# Fitting a minibinder to a VapC family toxin

A glutamate stands on a strand of the target, its negative charge set among lysines, an arginine and hydrophobic side chains. The target is a VapC family toxin from a type II toxin-antitoxin system, and the binder has 64 residues.

Target sequence: MFISVKNREEDCNYCEKILDSIDDRKLEGIISTIVVAEVLVGFYQNKEVQEGEKFMMHVLQKYKVIPVGIEISNKAAKLRSESNIKLPDAIVAVTAFDADFLITKDDDIKRKIKSAIMPKEFVVKHLQ

Starting binder: MNLTLIRIELIEEYKGDQTWRVYFRDDNGNIVVQTVRRISKDDDDDDKDKYPYRLVIPLISLPQ

Predicted complex (target, then binder):
């Protein structure tokens, strides 16, 4: 859900293990509504309305959903002003301030956000 | 029967547990309502309350 598996990359297996662990309730998955919107854009552009609805139901059942409220918006603006992080990424990063980890494959986010961790590193260090 | 999603409503949030009311319209125009809750396998399961990690999941690798 949080990834698009396009080329059978090595990170696909680690991401899938994380997602499966959330589905099995072995981990708590947290998702910002900005991420929900980004995924839904893809479904709507492909005329896959029913698949988008299934995705939303899955998210509501398996994830803790965090709306982009005024406090998150303010913190994201501050983070953006202090760094060159794009605003959607800043919203996601701020949402992670009260969580344990932000899962990311983005090196720039990894360097800039203390809680950021790559999927492989998380699986190797924390799920094994 | 086909159901078309028309509304999603957060109706309760308690200690991070969220309950949603989801509204659909069927092929006859009737409103169908479903309550959706994030639930552990057991409500009294101590392992649910002791999740070792809380992870924020971003969108990774979507085409622009």
């Amino acid at each position: 859900m949080f990834i698009s598996v396009k080329n059978r990359e090595e990170d696909c297996n680690y991401c899938e293990k994380i997602l499966d662990s959330i589905d099995d309730r072995k981990l708590e998955g947290i998702i910002s509504t900005i991420v929900v919107a980004e995924v839904l854009v893809g479904f709507y552009q492909n005329k896959e309305v029913q698949e988008g609805e299934k995705f939303m139901m899955h998210v509501l059942q398996k994830y803790k959903v965090i709306p982009v409220g005024i406090e998150i918006s303010n913190k994201a603006a501050k983070l953006r002003s202090e760094s060159n992080i794009k605003l959607p990424d800043a919203i996601v990063a701020v949402t992670a301030f009260d969580a344990d980890f932000l899962i990311t494959k983005d090196d720039d986010i990894k360097r800039k956000i203390k809680s950021a961790i790559m999927p492989k590193e998380f699986v190797v260090k924390h799920l094994q | 029967m086909n159901l078309t999603l028309i509304r999603i409503e957060l109706i309760e949030e308690y200690k991070g547990d969220q309950t949603w009311r989801v509204y659909f319209r069927d092929d006859n125009g009737n409103i169908v309502v479903q309550t959706v809750r994030r639930i552990s396998k057991d409500d009294d399961d101590d392992d649910k309350d002791k999740y070792p990690y809380r992870l924020v999941i971003p969108l990774i690798s979507l085409p622009q």

All structures and binding outcomes here come from computation, not experiment. Each step changes the parent, the best binder so far.

## Step 1: I8L and R38E

Problem: Binder I8 rests on target M56 and L60. Binder R38 forms a salt bridge with that glutamate, target E28, and lies along target Q61 to K64. How do I8L and R38E affect recognition?

Solution: Predicted recognition suffers, and the parent stays. No reliable pose emerges. Facing E28 with another acid probably causes repulsion, though I8L may contribute.

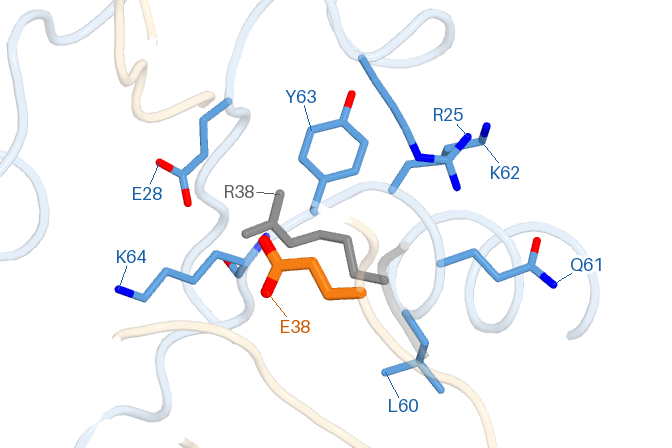
R38E near target E28 and Q61 to K64, with the old side chain gray, the new one orange and target residues blue. Here and below, any dashes link polar atoms that lie close in one sampled model; the discussion ignores those that don't recur across predictions.

## Step 2: L5M and D44E

Problem: Binder L5 touches target E53 and M56, while binder D44 has no lasting partner. Would L5M with D44E help or hurt?

Solution: They are predicted to help, and both are kept. M5 also reaches target M57, while E44 remains unpaired. The longer, flexible methionine may suit this greasy helix face, but neither change is tested alone.

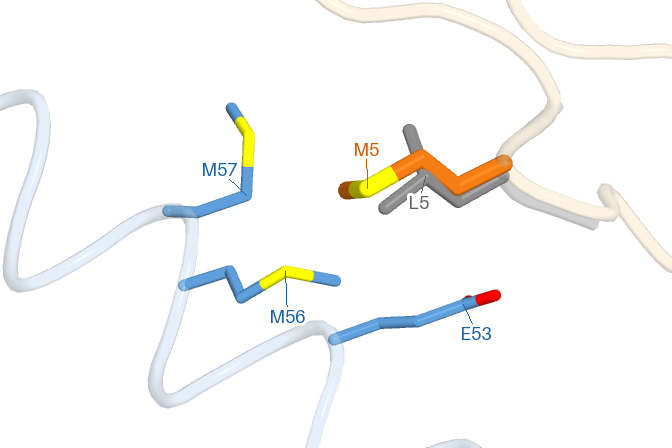
L5M beside target E53, M56 and M57.

## Step 3: I57K

Problem: Binder I57 nestles against target I22 and I103 and pairs its backbone with target I30. Which way does I57K move binding?

Solution: Predicted binding declines, so I57 stays. The variant has no convincing pose, probably because burying a charge among isoleucines is costly.

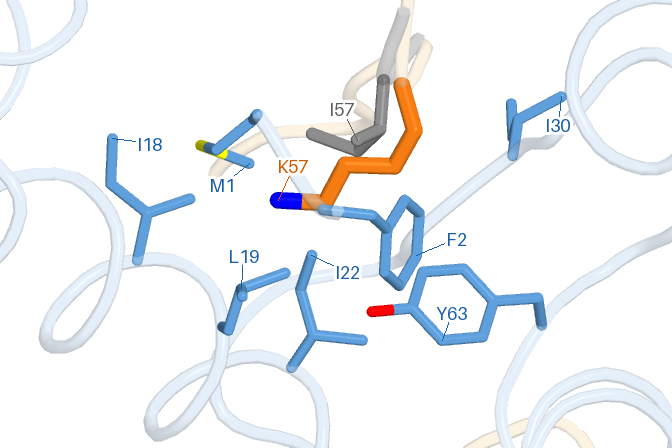
I57K near target I22, I30 and Y63.

## Step 4: R54L and L55F

Problem: Binder R54 forms a salt bridge with target D100. Binder L55 contacts target F101, I103 and F122, and both residues hydrogen-bond to the target's backbone. How does R54L with L55F compare with the parent?

Solution: Its predicted affinity falls far short, and it is dropped. No dependable pose is found. The lost charge, crowding by the larger ring, or both could be responsible.

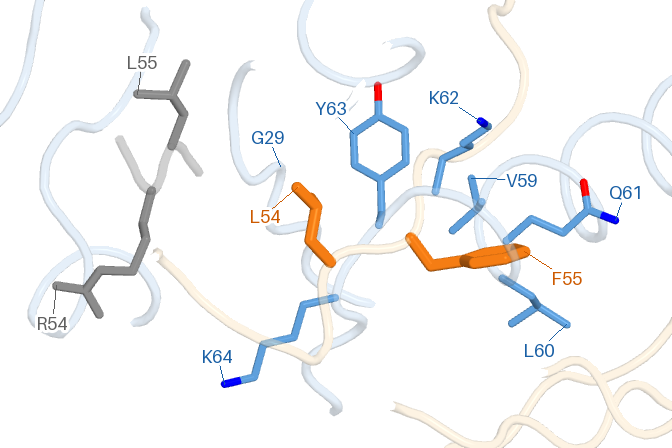
R54L and L55F laid onto the parent's pose, with target G29 and V59 to K64.

## Step 5: S40A and L55H

Problem: Binder S40 grazes target E28, and binder L55 sits against the hydrophobic patch around target F101. What do S40A and L55H do to recognition?

Solution: Predicted recognition suffers badly, and neither is kept. The variant cannot be placed confidently. A polar ring in leucine's nonpolar site seems the likelier cause, although it is not isolated.

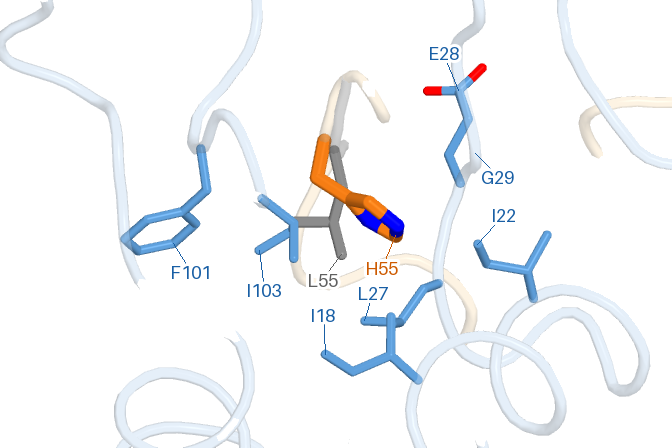
L55H near target L27, F101 and I103.

## Step 6: S40E and I57L

Problem: Binder S40 lies at the fringe of target E28, and binder I57 contacts target I22 and I103. Would S40E with I57L help or hurt?

Solution: Neither, by the prediction, so the parent stands. L57 keeps those contacts and adds target Y63, while E40 brings a like charge near E28. Both may be tolerated, or small effects may cancel.

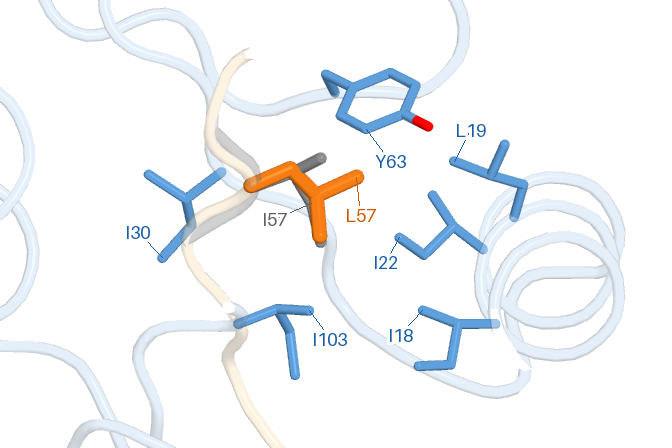
I57L among target I22, Y63 and I103.

## Step 7: L3K and K41E

Problem: Binder L3 only brushes target E53, as binder K41 does target R25. In which direction do L3K and K41E shift binding?

Solution: Predicted binding holds level, and neither is adopted. K3 still just brushes E53, and E41 finds no stable partner. Opposite charges apparently offer little when they hardly meet.

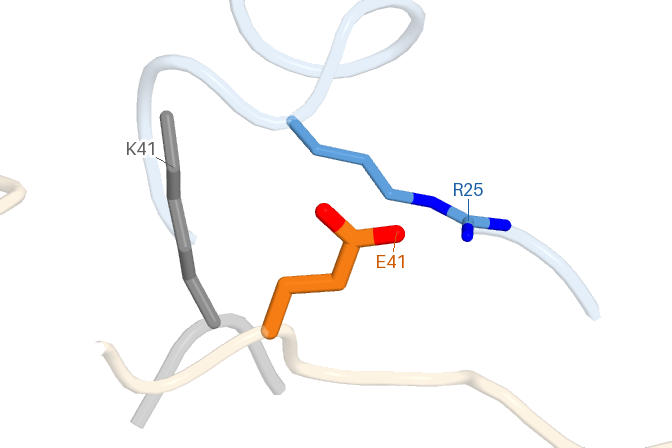
K41E near target R25.

## Step 8: I57V

Problem: Binder I57 leans on target I22 and I103. How does the shorter I57V compare in affinity?

Solution: It closely matches the parent in the model, and I57 remains. V57 trades those contacts for target Y63 and keeps the backbone pairing with target I30. Nonpolar character seems to matter more here than exact shape.

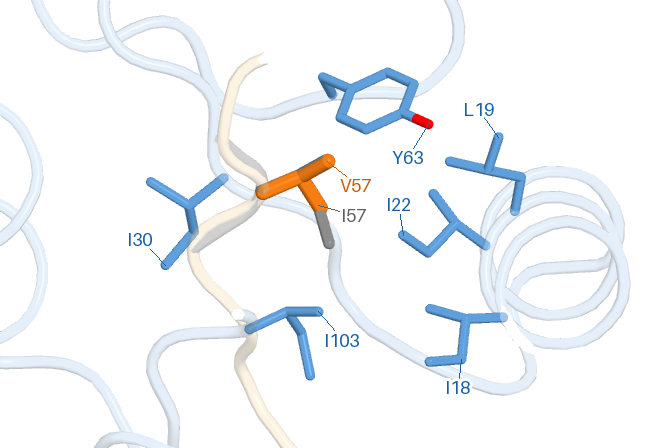
I57V with target I22, I30, Y63 and I103.

## Step 9: R38W and I57T

Problem: Binder R38 pairs with target E28, and binder I57 sits among target isoleucines. How do R38W and I57T affect recognition?

Solution: Predicted recognition drops sharply, so both are discarded. No trustworthy pose results. Tryptophan may be too bulky, and threonine, though shaped like valine, puts a hydroxyl in an oily site. Their effects cannot be separated.

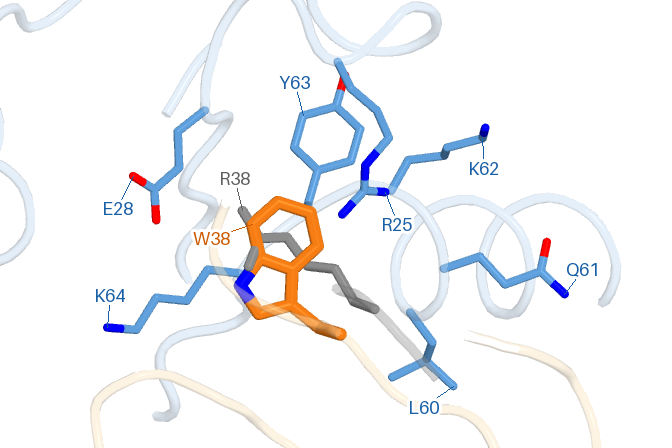
R38W near target E28 and Q61 to K64.

## Step 10: Q34R and K48D

Problem: Binder Q34 skims target M57, and binder K48 has no regular contact. Would Q34R with K48D help or hurt?

Solution: Neither, really, in the model, and the parent continues. Neither new residue engages the target steadily, which probably explains the indifference to charge.

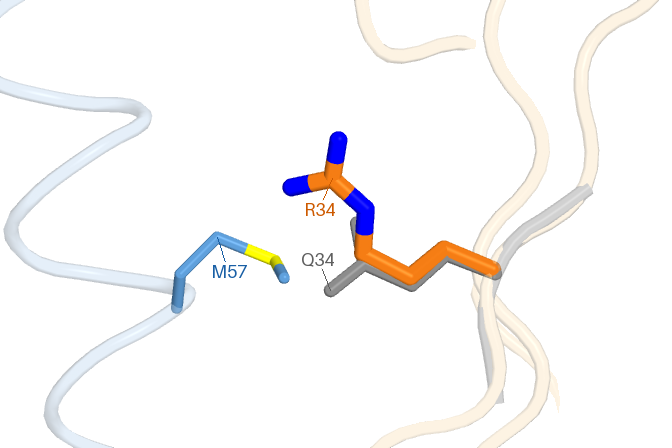
Q34R near target M57.

## Step 11: I39R and P52K

Problem: Binder I39 scarcely meets target R25, while binder P52 rests on target L27. Which way do I39R and P52K move binding?

Solution: Predicted binding improves, and both are carried forward. R39 only grazes R25, and K52 lightly touches target K26, D100 and H126. Binder Y51 gains contacts with R25 and L27, and binder Q18 with target V65. Removing proline may let the loop settle, but neither change can be credited alone.

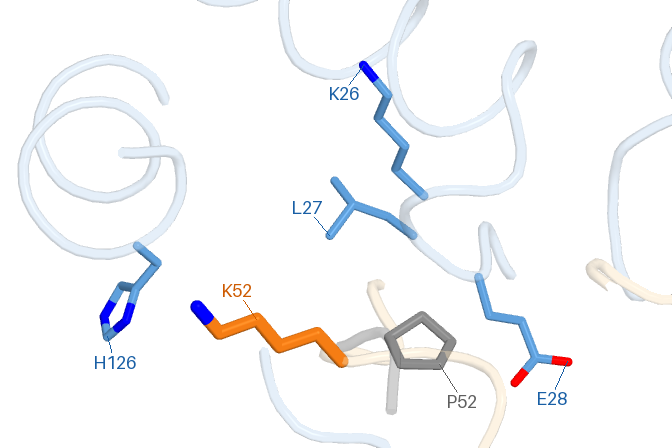
P52K near target K26, L27 and H126.

## Step 12: P63L

Problem: Binder P63, in the tail, makes no lasting target contact. How does P63L compare in affinity?

Solution: Its predicted affinity is about the parent's, and it is set aside. L63 is likewise unengaged, so its hydrophobic surface presumably goes unused.

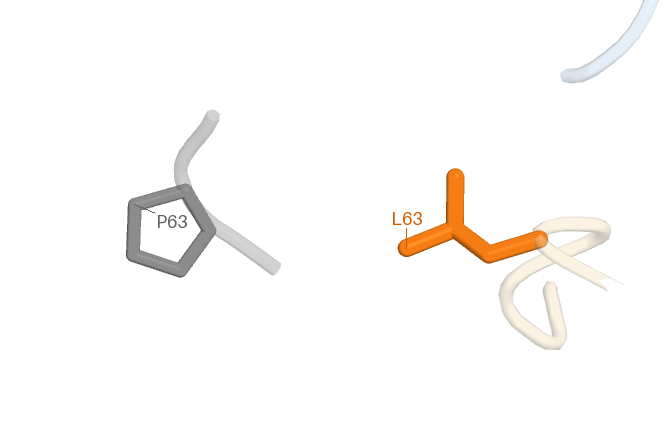
P63L, with the old binder laid onto the new pose and no target residue close enough to draw.

## Step 13: P58G, I60L and P63L

Problem: Binder P58 touches target I103, binder I60 touches target M1 and K105, and binder P63 is free. What do P58G, I60L and P63L do to recognition?

Solution: Predicted recognition improves, and all three join the parent. G58 forms a backbone hydrogen bond with I103, and binder L60 contacts and hydrogen-bonds to target E38. Binder L59 gains target V35, P88 and D89, while binder I57 loses target I22. Glycine has the backbone NH that proline lacks, which may extend the strand pairing. P63L did little alone, pointing to the other two without separating them.

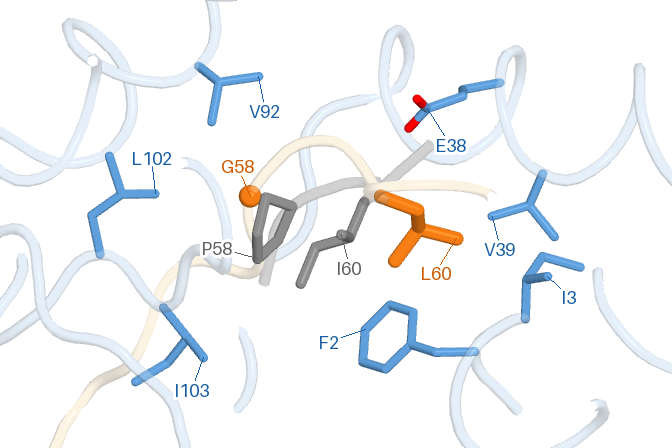
P58G and I60L near target E38 and I103.

## Step 14: R38E

Problem: Binder R38 holds its salt bridge to target E28 and hydrogen-bonds to the backbone of target Y63. Would R38E alone help or hurt?

Solution: It is predicted to hurt greatly, so R38 stays. No credible pose remains. This time the charge reversal is isolated, supporting the idea that E28 repels an acid here.

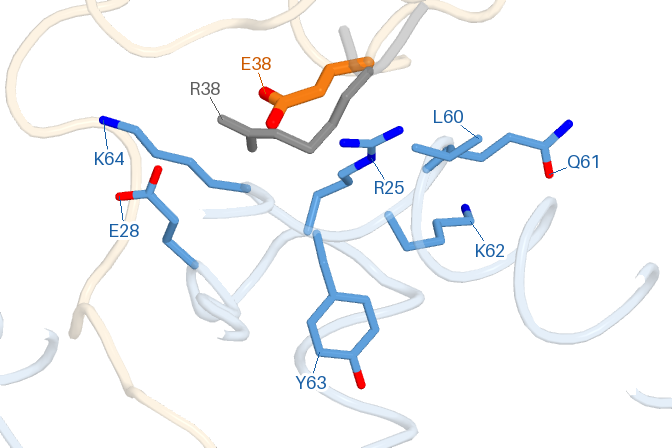
R38E near target E28 and Y63.

## Step 15: M5V and R38N

Problem: Binder M5 covers target E53, M56 and M57, and binder R38 pairs with target E28. In which direction do M5V and R38N shift binding?

Solution: No real shift is predicted, and the parent is retained. V5 keeps only E53. N38 loses the salt bridge but hydrogen-bonds to target R25 and the backbone of target Y63. The bridge therefore seems dispensable when a neutral polar residue takes over.

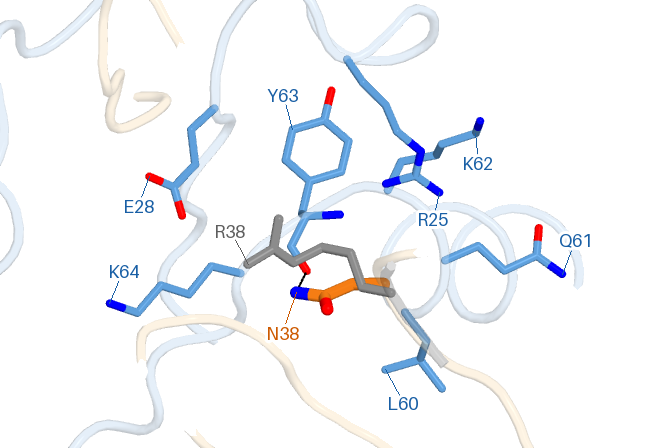
R38N with target R25, E28 and Y63.

## Step 16: D17S

Problem: Binder D17, on the second strand, has no steady partner on the target. How does D17S compare in affinity?

Solution: It far outperforms the parent in the prediction and is kept. S17 has no steady partner either, so local contacts do not explain the gain. Elsewhere, binder K41 hydrogen-bonds to the backbone of target R25 and binder E44 forms a salt bridge with R25. Binder D42 nears the like-charged target E28, and binder R54 loses its bridge to target D100. The effect may be indirect, through binder shape or overall charge.

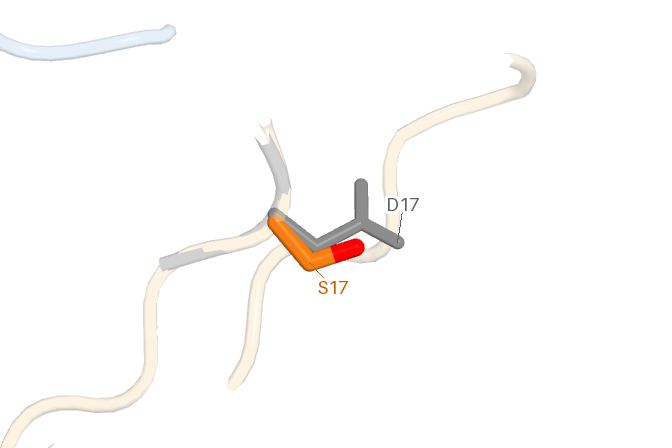
D17S, with no target residue close enough to draw.

## Step 17: W20F

Problem: Binder W20 lies against target L60 and V65. How does W20F affect recognition?

Solution: Predicted recognition is essentially unchanged, and W20 stays. F20 keeps both contacts, suggesting that one aromatic ring is enough.

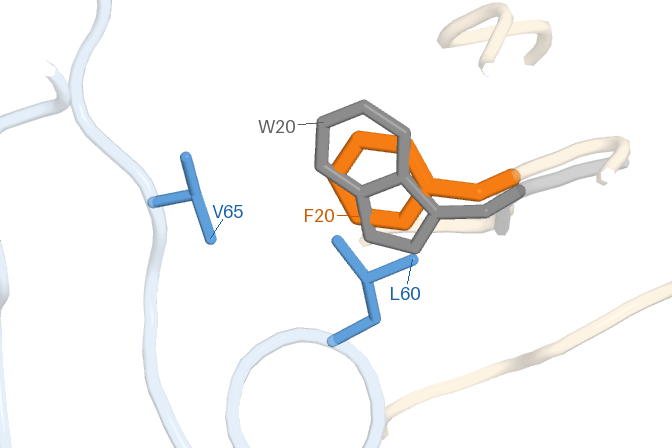
W20F against target L60 and V65.

## Step 18: M5K, R38D and Y51D

Problem: Binder M5 contacts target E53, M56 and M57, binder R38 pairs with target E28, and binder Y51 touches target R25, L27 and E28. Would M5K, R38D and Y51D help or hurt?

Solution: They are predicted to hurt severely and are dropped. No reliable pose appears. Two more acids near E28 and a charge beside the target's methionines are all plausible causes.

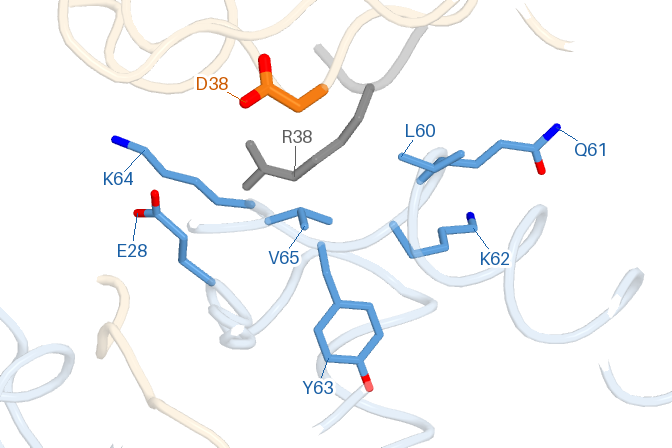
R38D near target E28 and Q61 to K64.

## What the target wants

The best design comes from step 16 and carries L5M, D17S, I39R, D44E, P52K, P58G, I60L and P63L. Its interface is confidently modelled, and its predicted binding is far better than the starting binder's.

Final binder: MNLTMIRIELIEEYKGSQTWRVYFRDDNGNIVVQTVRRRSKDDEDDDKDKYKYRLVIGLLSLLQ

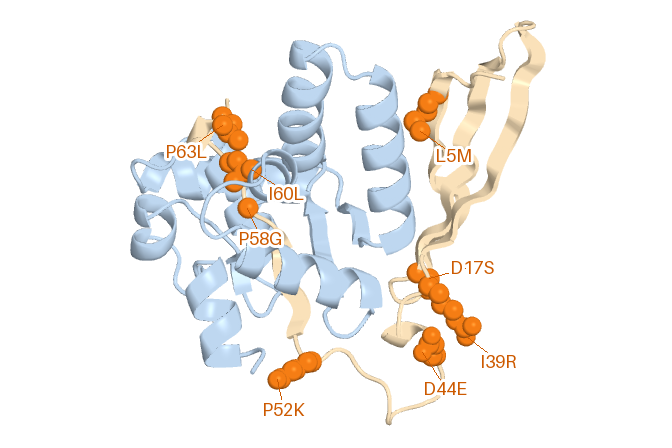
The final complex, with the target pale blue, the binder pale orange and side chains that differ from the start as orange spheres.

The predictions favor a binder strand, Y53 to I57, that pairs with target E28 and I30 on one side and target D100 to I103 on the other, extended by G58. Binder Y53, L55 and V56 supply hydrophobic packing. Position 57 accepts isoleucine, leucine or valine, and binder L59 reaches toward target V35 and P88.

On the binder's other strands, nonpolar residues at 5, 8, 22, 24 and 36 and an aromatic at 20 cover the target surface around M56, M57 and L60. Binder position 38 suits arginine or asparagine, and serine is favored over aspartate at 17.

Above all, the predictions argue against an acid at binder position 38 and lysine at 57. Rings at 55, tryptophan at 38, threonine at 57 and loss of R54 are also suspect, though each appears only alongside another change.